Client: What surface does this minibinder cover on its target, nucleoside diphosphate kinase?

Consultant: Its helices lie across a largely hydrophobic helical patch, while the loop between them reaches into a neighbouring cleft lined with greasy and charged side chains. Every structure and binding effect we discuss is computed, not measured.

Client: Here is the target: MSMEKTLVLVKPDAIQRGLIGEIVSRFEKKGLKLVGMKMMTLDEAILREHYAHLADKPFFGSLSKFMMKNPVIAMCWEGLECVNAVRLLCGITKARSAEAGSIRGDLAMSVSCNVVHASDSVENAGKEVKRFFKDGEIFDYKKTEFEHVYAEDEM

And the starting binder: SYRRRVASLRRQIASLRAFIADMEARDDDGEHMWLSLNGFRRLYRVLQRMLREAEAAVANGEDDQ

Structure prediction before any mutation:
């Protein structure tokens, strides 16, 4: 098993509610390694790539403006099987039905105002990380506490 | 002009309505798309409001030509 990377977005509703620190803290407390983080406006290149199947629809320009209206915080987290672990930490999409202890279950009530996005598979995580982060924005550093997070045969 | 804006908004609204209906038929909540089904519904309402405003401007002779 190799270390995985996954993308998390802190959505504009979470930013407005002052939940950035709480969300980051939960991923850190899980033992995940932060390898990239930036506040950004979604740009048209990112939106055209993500919404490639909609790029020729008459409403695409309006969709793009709607999505670009407020910034997000993009994060890349690293860990063993972290794509699934991060999804479990986030909770299901309908936040008022999400389990207590998950980010959405503790901090949100809505399917729309559900504070975070997380990549849904290893394949999509790879694509999304490359979409949001340039090579110089992902950092490879030694996380010295991994011997307290993982068993010796998992490293 | 407002008349061009009305025509453009009508095309956008028709296309978005069809897309939303397809999402509803597939029981797709839109999480994979970063914008939920309700988020697309909100965009639809924004476009409808813009259309009503553009139509009112045309009706009042407020062409920006």
């Amino acid at each position: 098993m190799s270390m995985e990377k996954t993308l998390v977005l802190v959505k504009p509703d979470a930013i407005q509610r002052g939940l950035i620190g709480e969300i980051v803290s939960r991923f850190e407390k899980k033992g995940l390694k932060l390898v990239g983080m930036k506040m950004m406006t979604l740009d048209e290149a990112i939106l055209r790539e993500h919404y490639a199947h909609l790029a020729d629809k008459p409403f695409f320009g309006s969709l793009s403006k709607f999505m670009m209206k407020n910034p997000v915080i993009a994060m890349c987290w690293e860990g063993l099987e972290c794509v699934n672990a991060v999804r479990l930490l986030c909770g299901i999409t309908k936040a008022r039905s999400a389990e207590a202890g998950s980010i959405r279950g503790d901090l949100a009530m809505s399917v729309s105002c559900n504070v975070v996005h997380a990549s849904d598979s290893v394949e999509n995580a790879g694509k999304e990380v490359k979409r949001f982060f340039k090579d110089g924005e992902i950092f490879d550093y030694k996380k010295t506490e991994f011997e307290h997070v993982y068993a010796e045969d998992e490293m | 002009s407002y008349r061009r804006r009305v025509a453009s908004l009508r095309r956008q609204i028709a296309s978005l309505r069809a897309f939303i209906a397809d999402m509803e038929a597939r029981d797709d909540d839109g999480e994979h798309m970063w914008l939920s089904l309700n988020g697309f519904r909100r965009l639809y309402r924004v476009l409808q409001r813009m259309l009503r405003e553009a139509e009112a401007a045309v009706a009042n002779g407020e062409d920006d030509q």

Quick sanity check on W34I with L43F: gain, loss, or wash?

Consultant: A predicted gain, making this the incumbent, the design that further swaps build on. In the binder's loop, Ile34 keeps tryptophan's contacts with target Leu9, Leu42 and His50, though not Phe132. On the second helix, Phe43 adds target Phe59 to leucine's partners. Aromatic packing plausibly helps, but neither swap is tested alone.

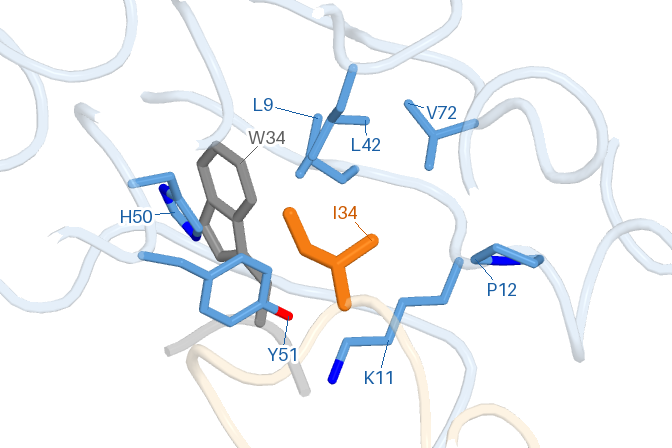
W34I, with the old side chain gray, the new one orange, and target residues including Leu9, Leu42 and His50 blue. Throughout, dashed lines are the polar contacts of just the one model drawn; only those that persist from model to model count as bonds in the text.

Client: What is the expected binding outcome of Q12L, H32Y and F40Y?

Consultant: Probably greatly diminished binding. Binder Gln12 and His32 originally hydrogen-bond to target Ser62 and Asp120, and Phe40 touches target Leu63. The variant cannot be placed reliably, so no new contacts explain the drop.

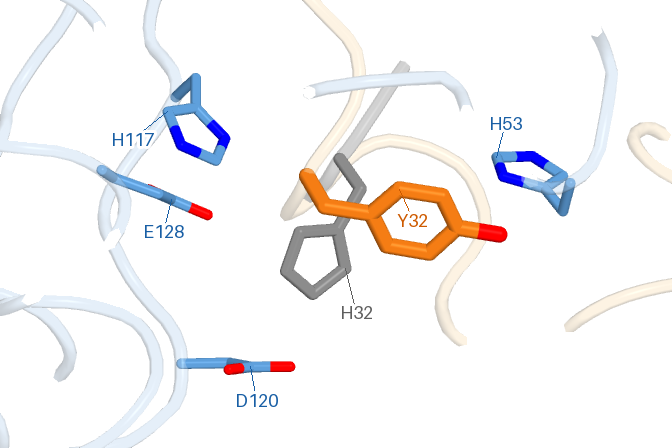
H32Y beside target His117, Asp120 and Glu128.

Client: Is the effect of E31Y and M33E on affinity positive, negative, or null?

Consultant: Negative, by prediction. Tyr31 gives up the binder loop's salt bridge to target Arg104, while Glu33 gains a hydrogen bond to target Tyr51. The lost charge pairing may outweigh that addition.

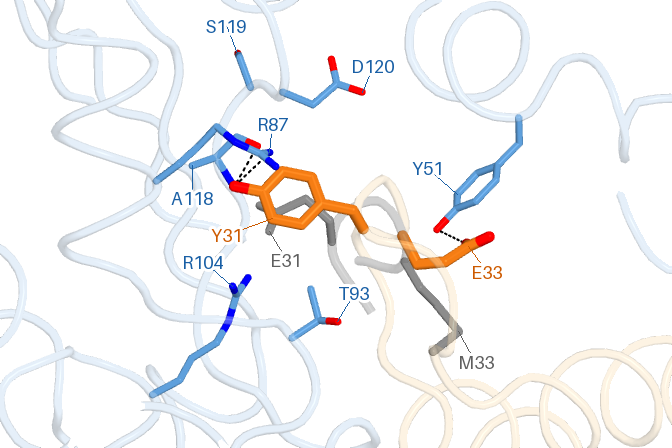
E31Y and M33E with target Tyr51, Thr93 and Arg104.

Client: Gain, loss, or wash for D28S, I34T and L37P?

Consultant: A large predicted loss. Binder position 28 stays peripheral, and Pro37 settles against target Ser112. Thr34 adds a hydrogen bond to target Tyr51 but loses isoleucine's packing with Pro12 and Leu42, suggesting that a small polar group suits this pocket poorly.

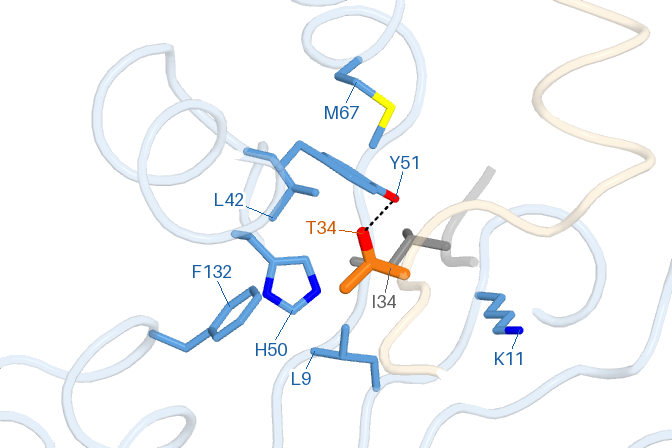
I34T among target Leu9, Leu42, His50 and Tyr51.

Client: What should I expect from Q12S, G30N and L37N?

Consultant: Probably diminished binding. The binder loses hydrogen bonds from position 12 to target Ser62 and from position 30 to target Asn114. Others form with target Pro58, Val111 and Ser112, so the contacts give no clear explanation.

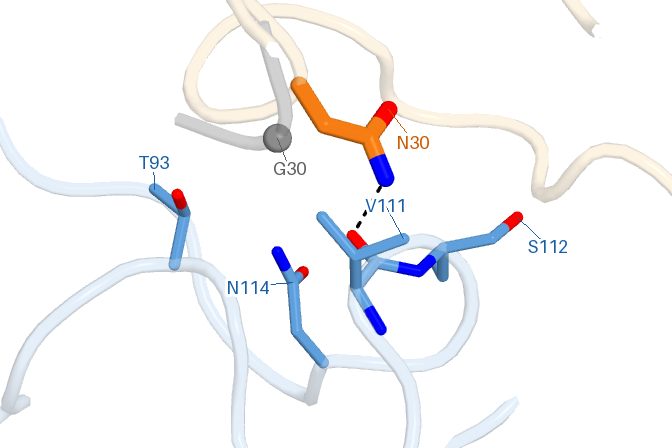
G30N near target Val111, Ser112 and Asn114.

Client: Are H32G and F43L positive, negative, or null together?

Consultant: Negative in the model. Binder Gly32 lacks histidine's hydrogen bond to target Asp120, and Leu43 no longer reaches target Phe59. Either could matter.

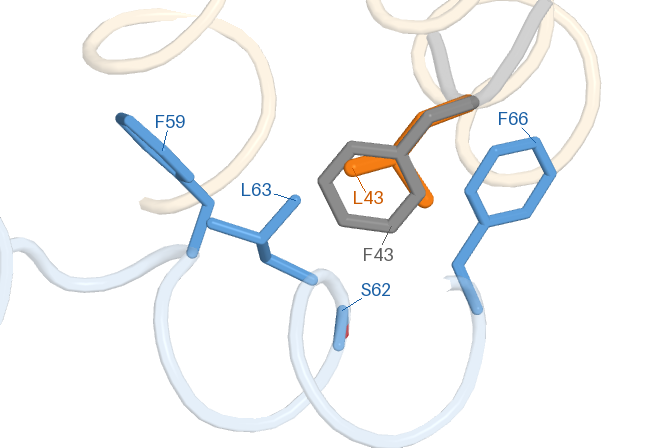
F43L with target Phe59, Ser62, Leu63 and Phe66.

Client: Quick check on R11V with L35K: gain, loss, or wash?

Consultant: A large computed loss. Binder Val11 gains packing with target Pro58, but the binder shifts. Where its Leu35 rests against target Phe66 and Met67, Lys35 ends up near target Arg104, apparently trading hydrophobic contact for repulsion.

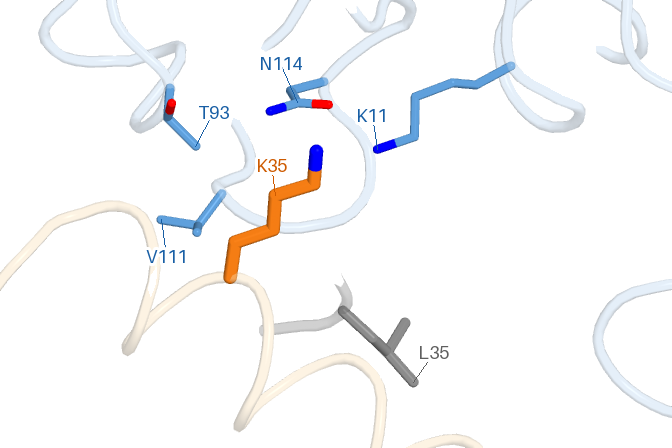
L35K near target Lys11, Thr93 and Asn114, with the old binder overlaid on the new pose.

Client: What is the expected outcome of F19Y, S36P and N38A?

Consultant: Probably improved binding, and all three join the incumbent. On the binder's first helix, Tyr19 keeps the ring contacts with target Leu54 and Phe59 and adds a hydrogen bond to His53. Ala38 nestles against target Val111 and Ser112, where asparagine only grazes Cys113. Pro36 loosens its contact with target Ser112 but might stiffen the loop. The credit cannot be divided.

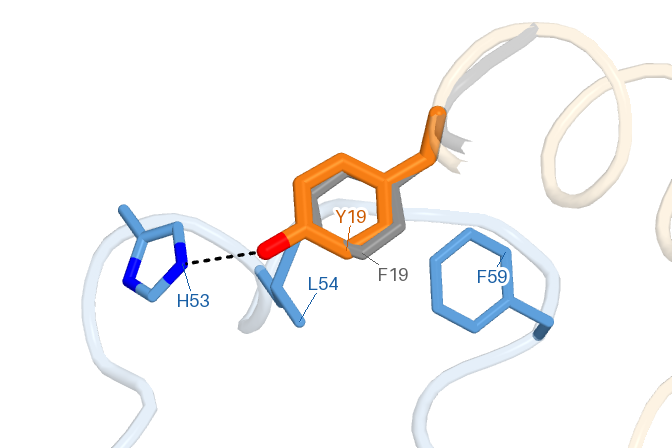
F19Y with target His53, Leu54 and Phe59, the old binder overlaid on the new pose.

Client: Is the effect of S15F, I34Q and R42Y positive, negative, or null?

Consultant: Strongly negative, as predicted, with no dependable bound arrangement. In the incumbent, Ser15 touches target Pro58 and Phe59, Arg42 meets target Phe66 and Ser112, and Ile34 occupies the pocket. Burying polar glutamine could be costly, but that is conjecture.

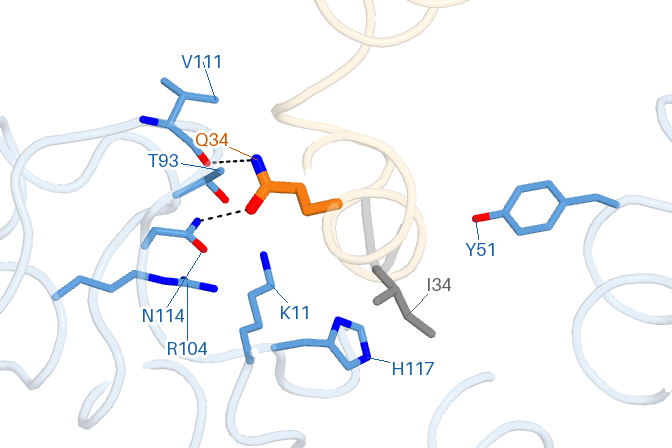
I34Q with target Lys11, Tyr51 and His117.

Client: R11F with D29Q: gain, loss, or wash?

Consultant: A predicted loss. Binder Phe11 engages target Pro58 more than arginine does, but Gln29 loses aspartate's contact with target Thr93. That loop contact may be worth more.

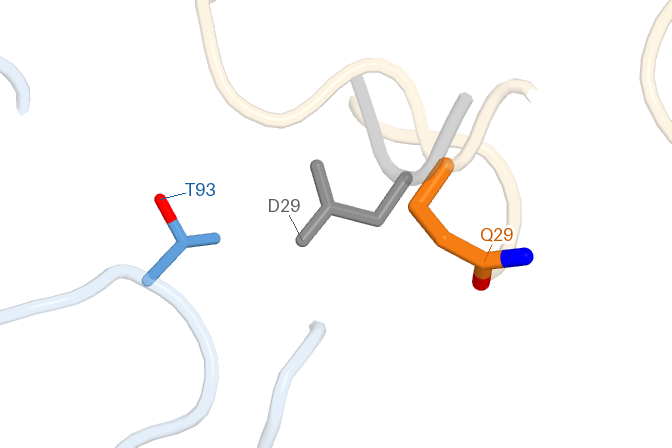
D29Q and target Thr93.

Client: How is binding expected to respond to H32A and I34H?

Consultant: It probably falls sharply. Binder Ala32 lets go of target Asp120. His34 lies against target Tyr51 instead of isoleucine's partners Leu9, His50, Met67 and His117, which seems to leave the pocket unfilled.

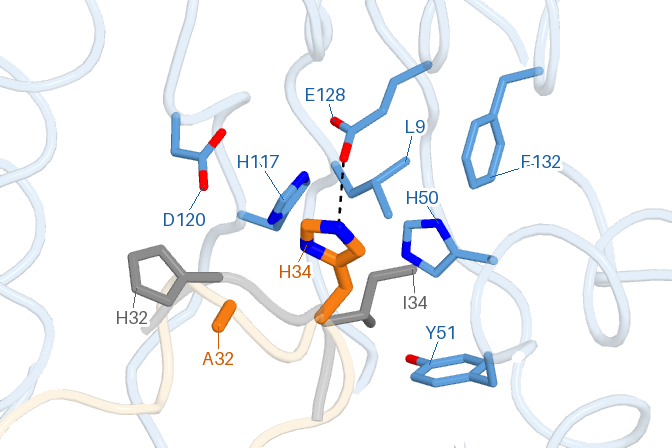
I34H and H32A with target Leu9, His50, Tyr51 and Asp120.

Client: Positive, negative, or null for L16M with A38L?

Consultant: Strongly negative in the prediction. Binder Met16 touches target Phe59 just as leucine does. Leu38 exchanges target Val111 and Ser112 for Cys113, and the binder's loop loses contacts with target Lys11, Thr93 and Asp120. Extra bulk may unseat it.

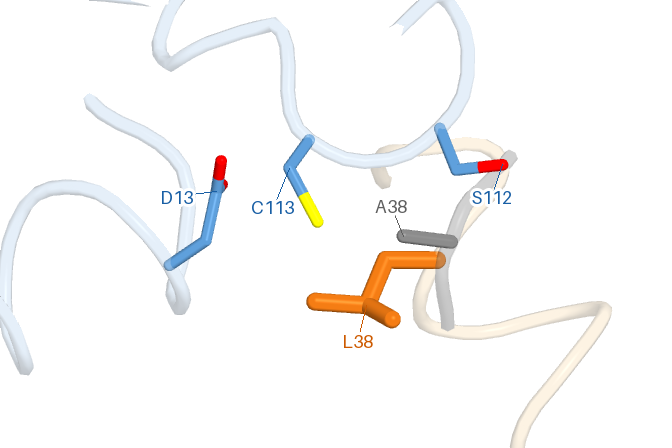
A38L near target Ser112 and Cys113, with the old binder overlaid on the new pose.

Client: Sanity check on H32G with I34W: gain, loss, or wash?

Consultant: A modelled loss. Binder Trp34 reaches beyond isoleucine to target residues including Leu42, Ile46 and Phe132, while Gly32 loses the packing with target Asp120. Since glycine comes along, this round cannot show that tryptophan is at fault.

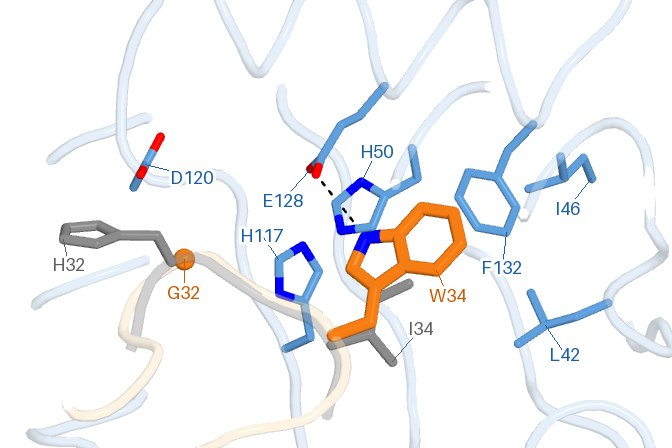
I34W and H32G with target Leu42, Ile46, Asp120 and Phe132.

Client: What is the expected binding outcome of D27G and E31D?

Consultant: Probably improved binding, so both carry forward. Binder position 27 has no lasting target contact either way. Asp31 keeps glutamate's salt bridge to target Arg87, adds Arg104 and touches Thr93. Nearby, the binder's backbone gains hydrogen bonds to target His117 and His50, and its Ile34 reaches target Phe132. The shorter acid may seat the loop better, though glycine's flexibility could contribute.

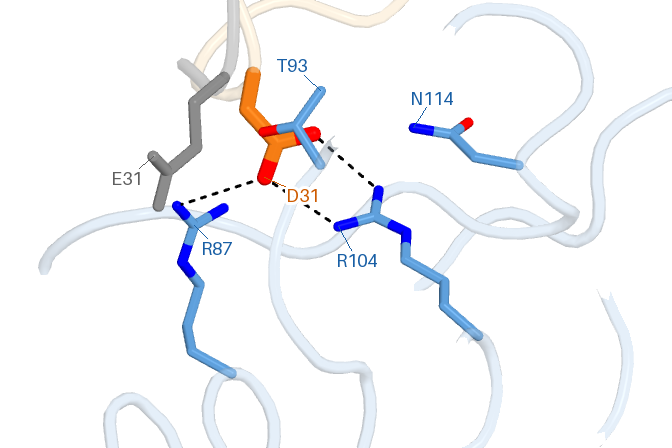
E31D among target Arg87, Thr93 and Arg104.

Client: Is the effect of Q12F and F43Y positive, negative, or null?

Consultant: Predicted to be strongly negative. Binder Phe12 loses glutamine's hydrogen bond to target Ser62. Tyr43 forms new hydrogen bonds, but both it and binder Tyr19 stop packing against target Phe59. A hydroxyl may disrupt this hydrophobic cluster.

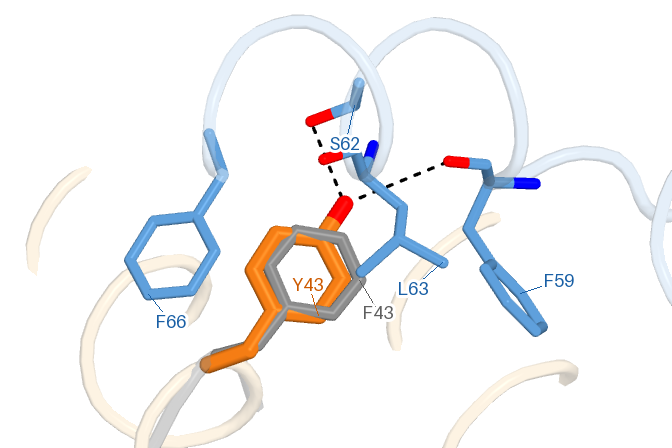
F43Y with target Phe59, Ser62, Leu63 and Phe66.

Client: Gain, loss, or wash for Y19F with D31E?

Consultant: A computed loss. Binder Phe19 loses target His53. Glu31 still pairs with target Arg87 and Arg104, yet the loop's backbone bonds to target His117 and His50 disappear. That suggests loop placement matters beyond charge alone.

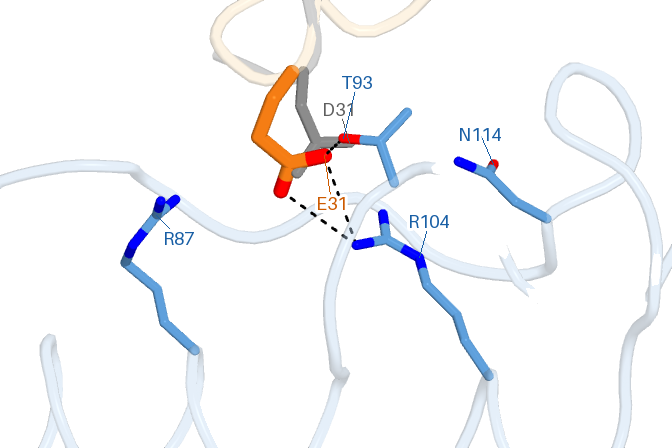
D31E among target Arg87, Thr93 and Arg104.

Client: What do you expect from D31P, H32N and F43A?

Consultant: Probably much weaker binding. Binder Pro31 abandons the target's arginines, and Ala43 scarcely reaches the patch that phenylalanine covers. New hydrogen bonds from Asn32 to target His117 and Glu128 apparently cannot compensate.

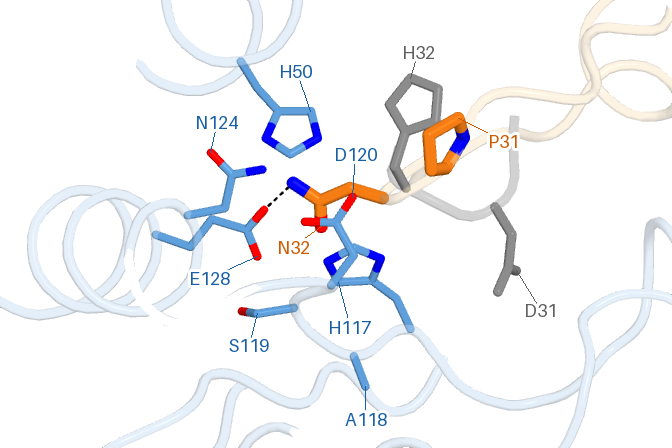
H32N and D31P with target His50, His117, Asp120 and Glu128.

Client: And Y19F with F40R: positive, negative, or null?

Consultant: Strongly negative, by prediction. Binder Phe19 cannot hydrogen-bond to target His53, and Arg40 forfeits phenylalanine's packing with target Tyr51, Leu54 and Leu63. A charge likely fits that greasy surface badly.

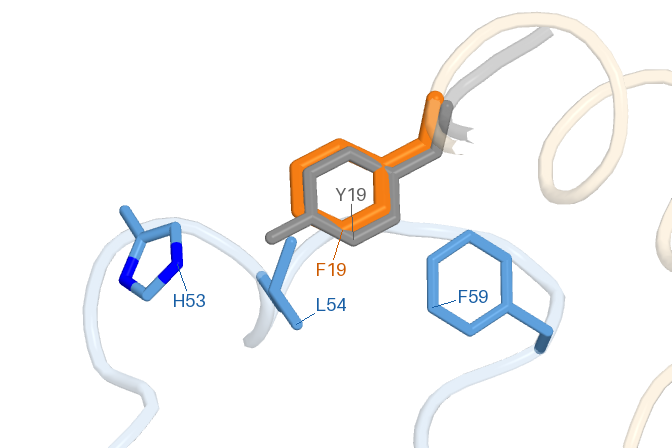
Y19F beside target His53, Leu54 and Phe59.

Client: Which design comes out best overall?

Consultant: The incumbent carrying F19Y, D27G, E31D, W34I, S36P, N38A and L43F. It is predicted to bind far better than the start, with a confidently modelled interface.

Its sequence is: SYRRRVASLRRQIASLRAYIADMEARGDDGDHMILPLAGFRRFYRVLQRMLREAEAAVANGEDDQ

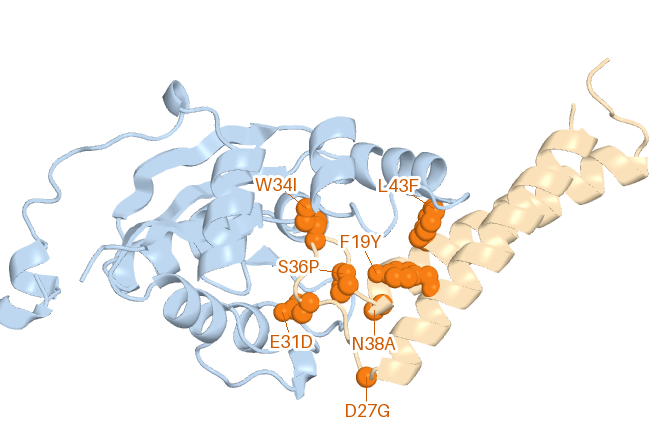
The whole final complex, with the target pale blue, the binder pale orange, and side chains that differ from the start as orange spheres.

Client: So what does this target want from a binder?

Consultant: The swaps come in groups, so each preference is an inference. On the binder's helices, the predictions favor Phe40 and Phe43 against the patch of target Leu54, Phe59, Leu63 and Phe66. At its rim, they favor binder Tyr19 and Gln12 hydrogen-bonding to target His53 and Ser62, and a small Ala38 beside target Val111 and Ser112.

In the binder's loop, they favor a short acid at 31 facing target Arg87 and Arg104, hydrophobic Ile34 in the pocket around target Leu9 and His50, and Leu35 against target Phe66 and Met67. Binder Asp29 and His32 appear to support the loop through target Thr93 and Asp120.

They argue against polar side chains at binder position 34, positive charge at 35 or 40, bulk at 38, and either shrinking Phe43 or giving it a hydroxyl. Extra hydrogen bonds seem a poor trade when they cost hydrophobic packing.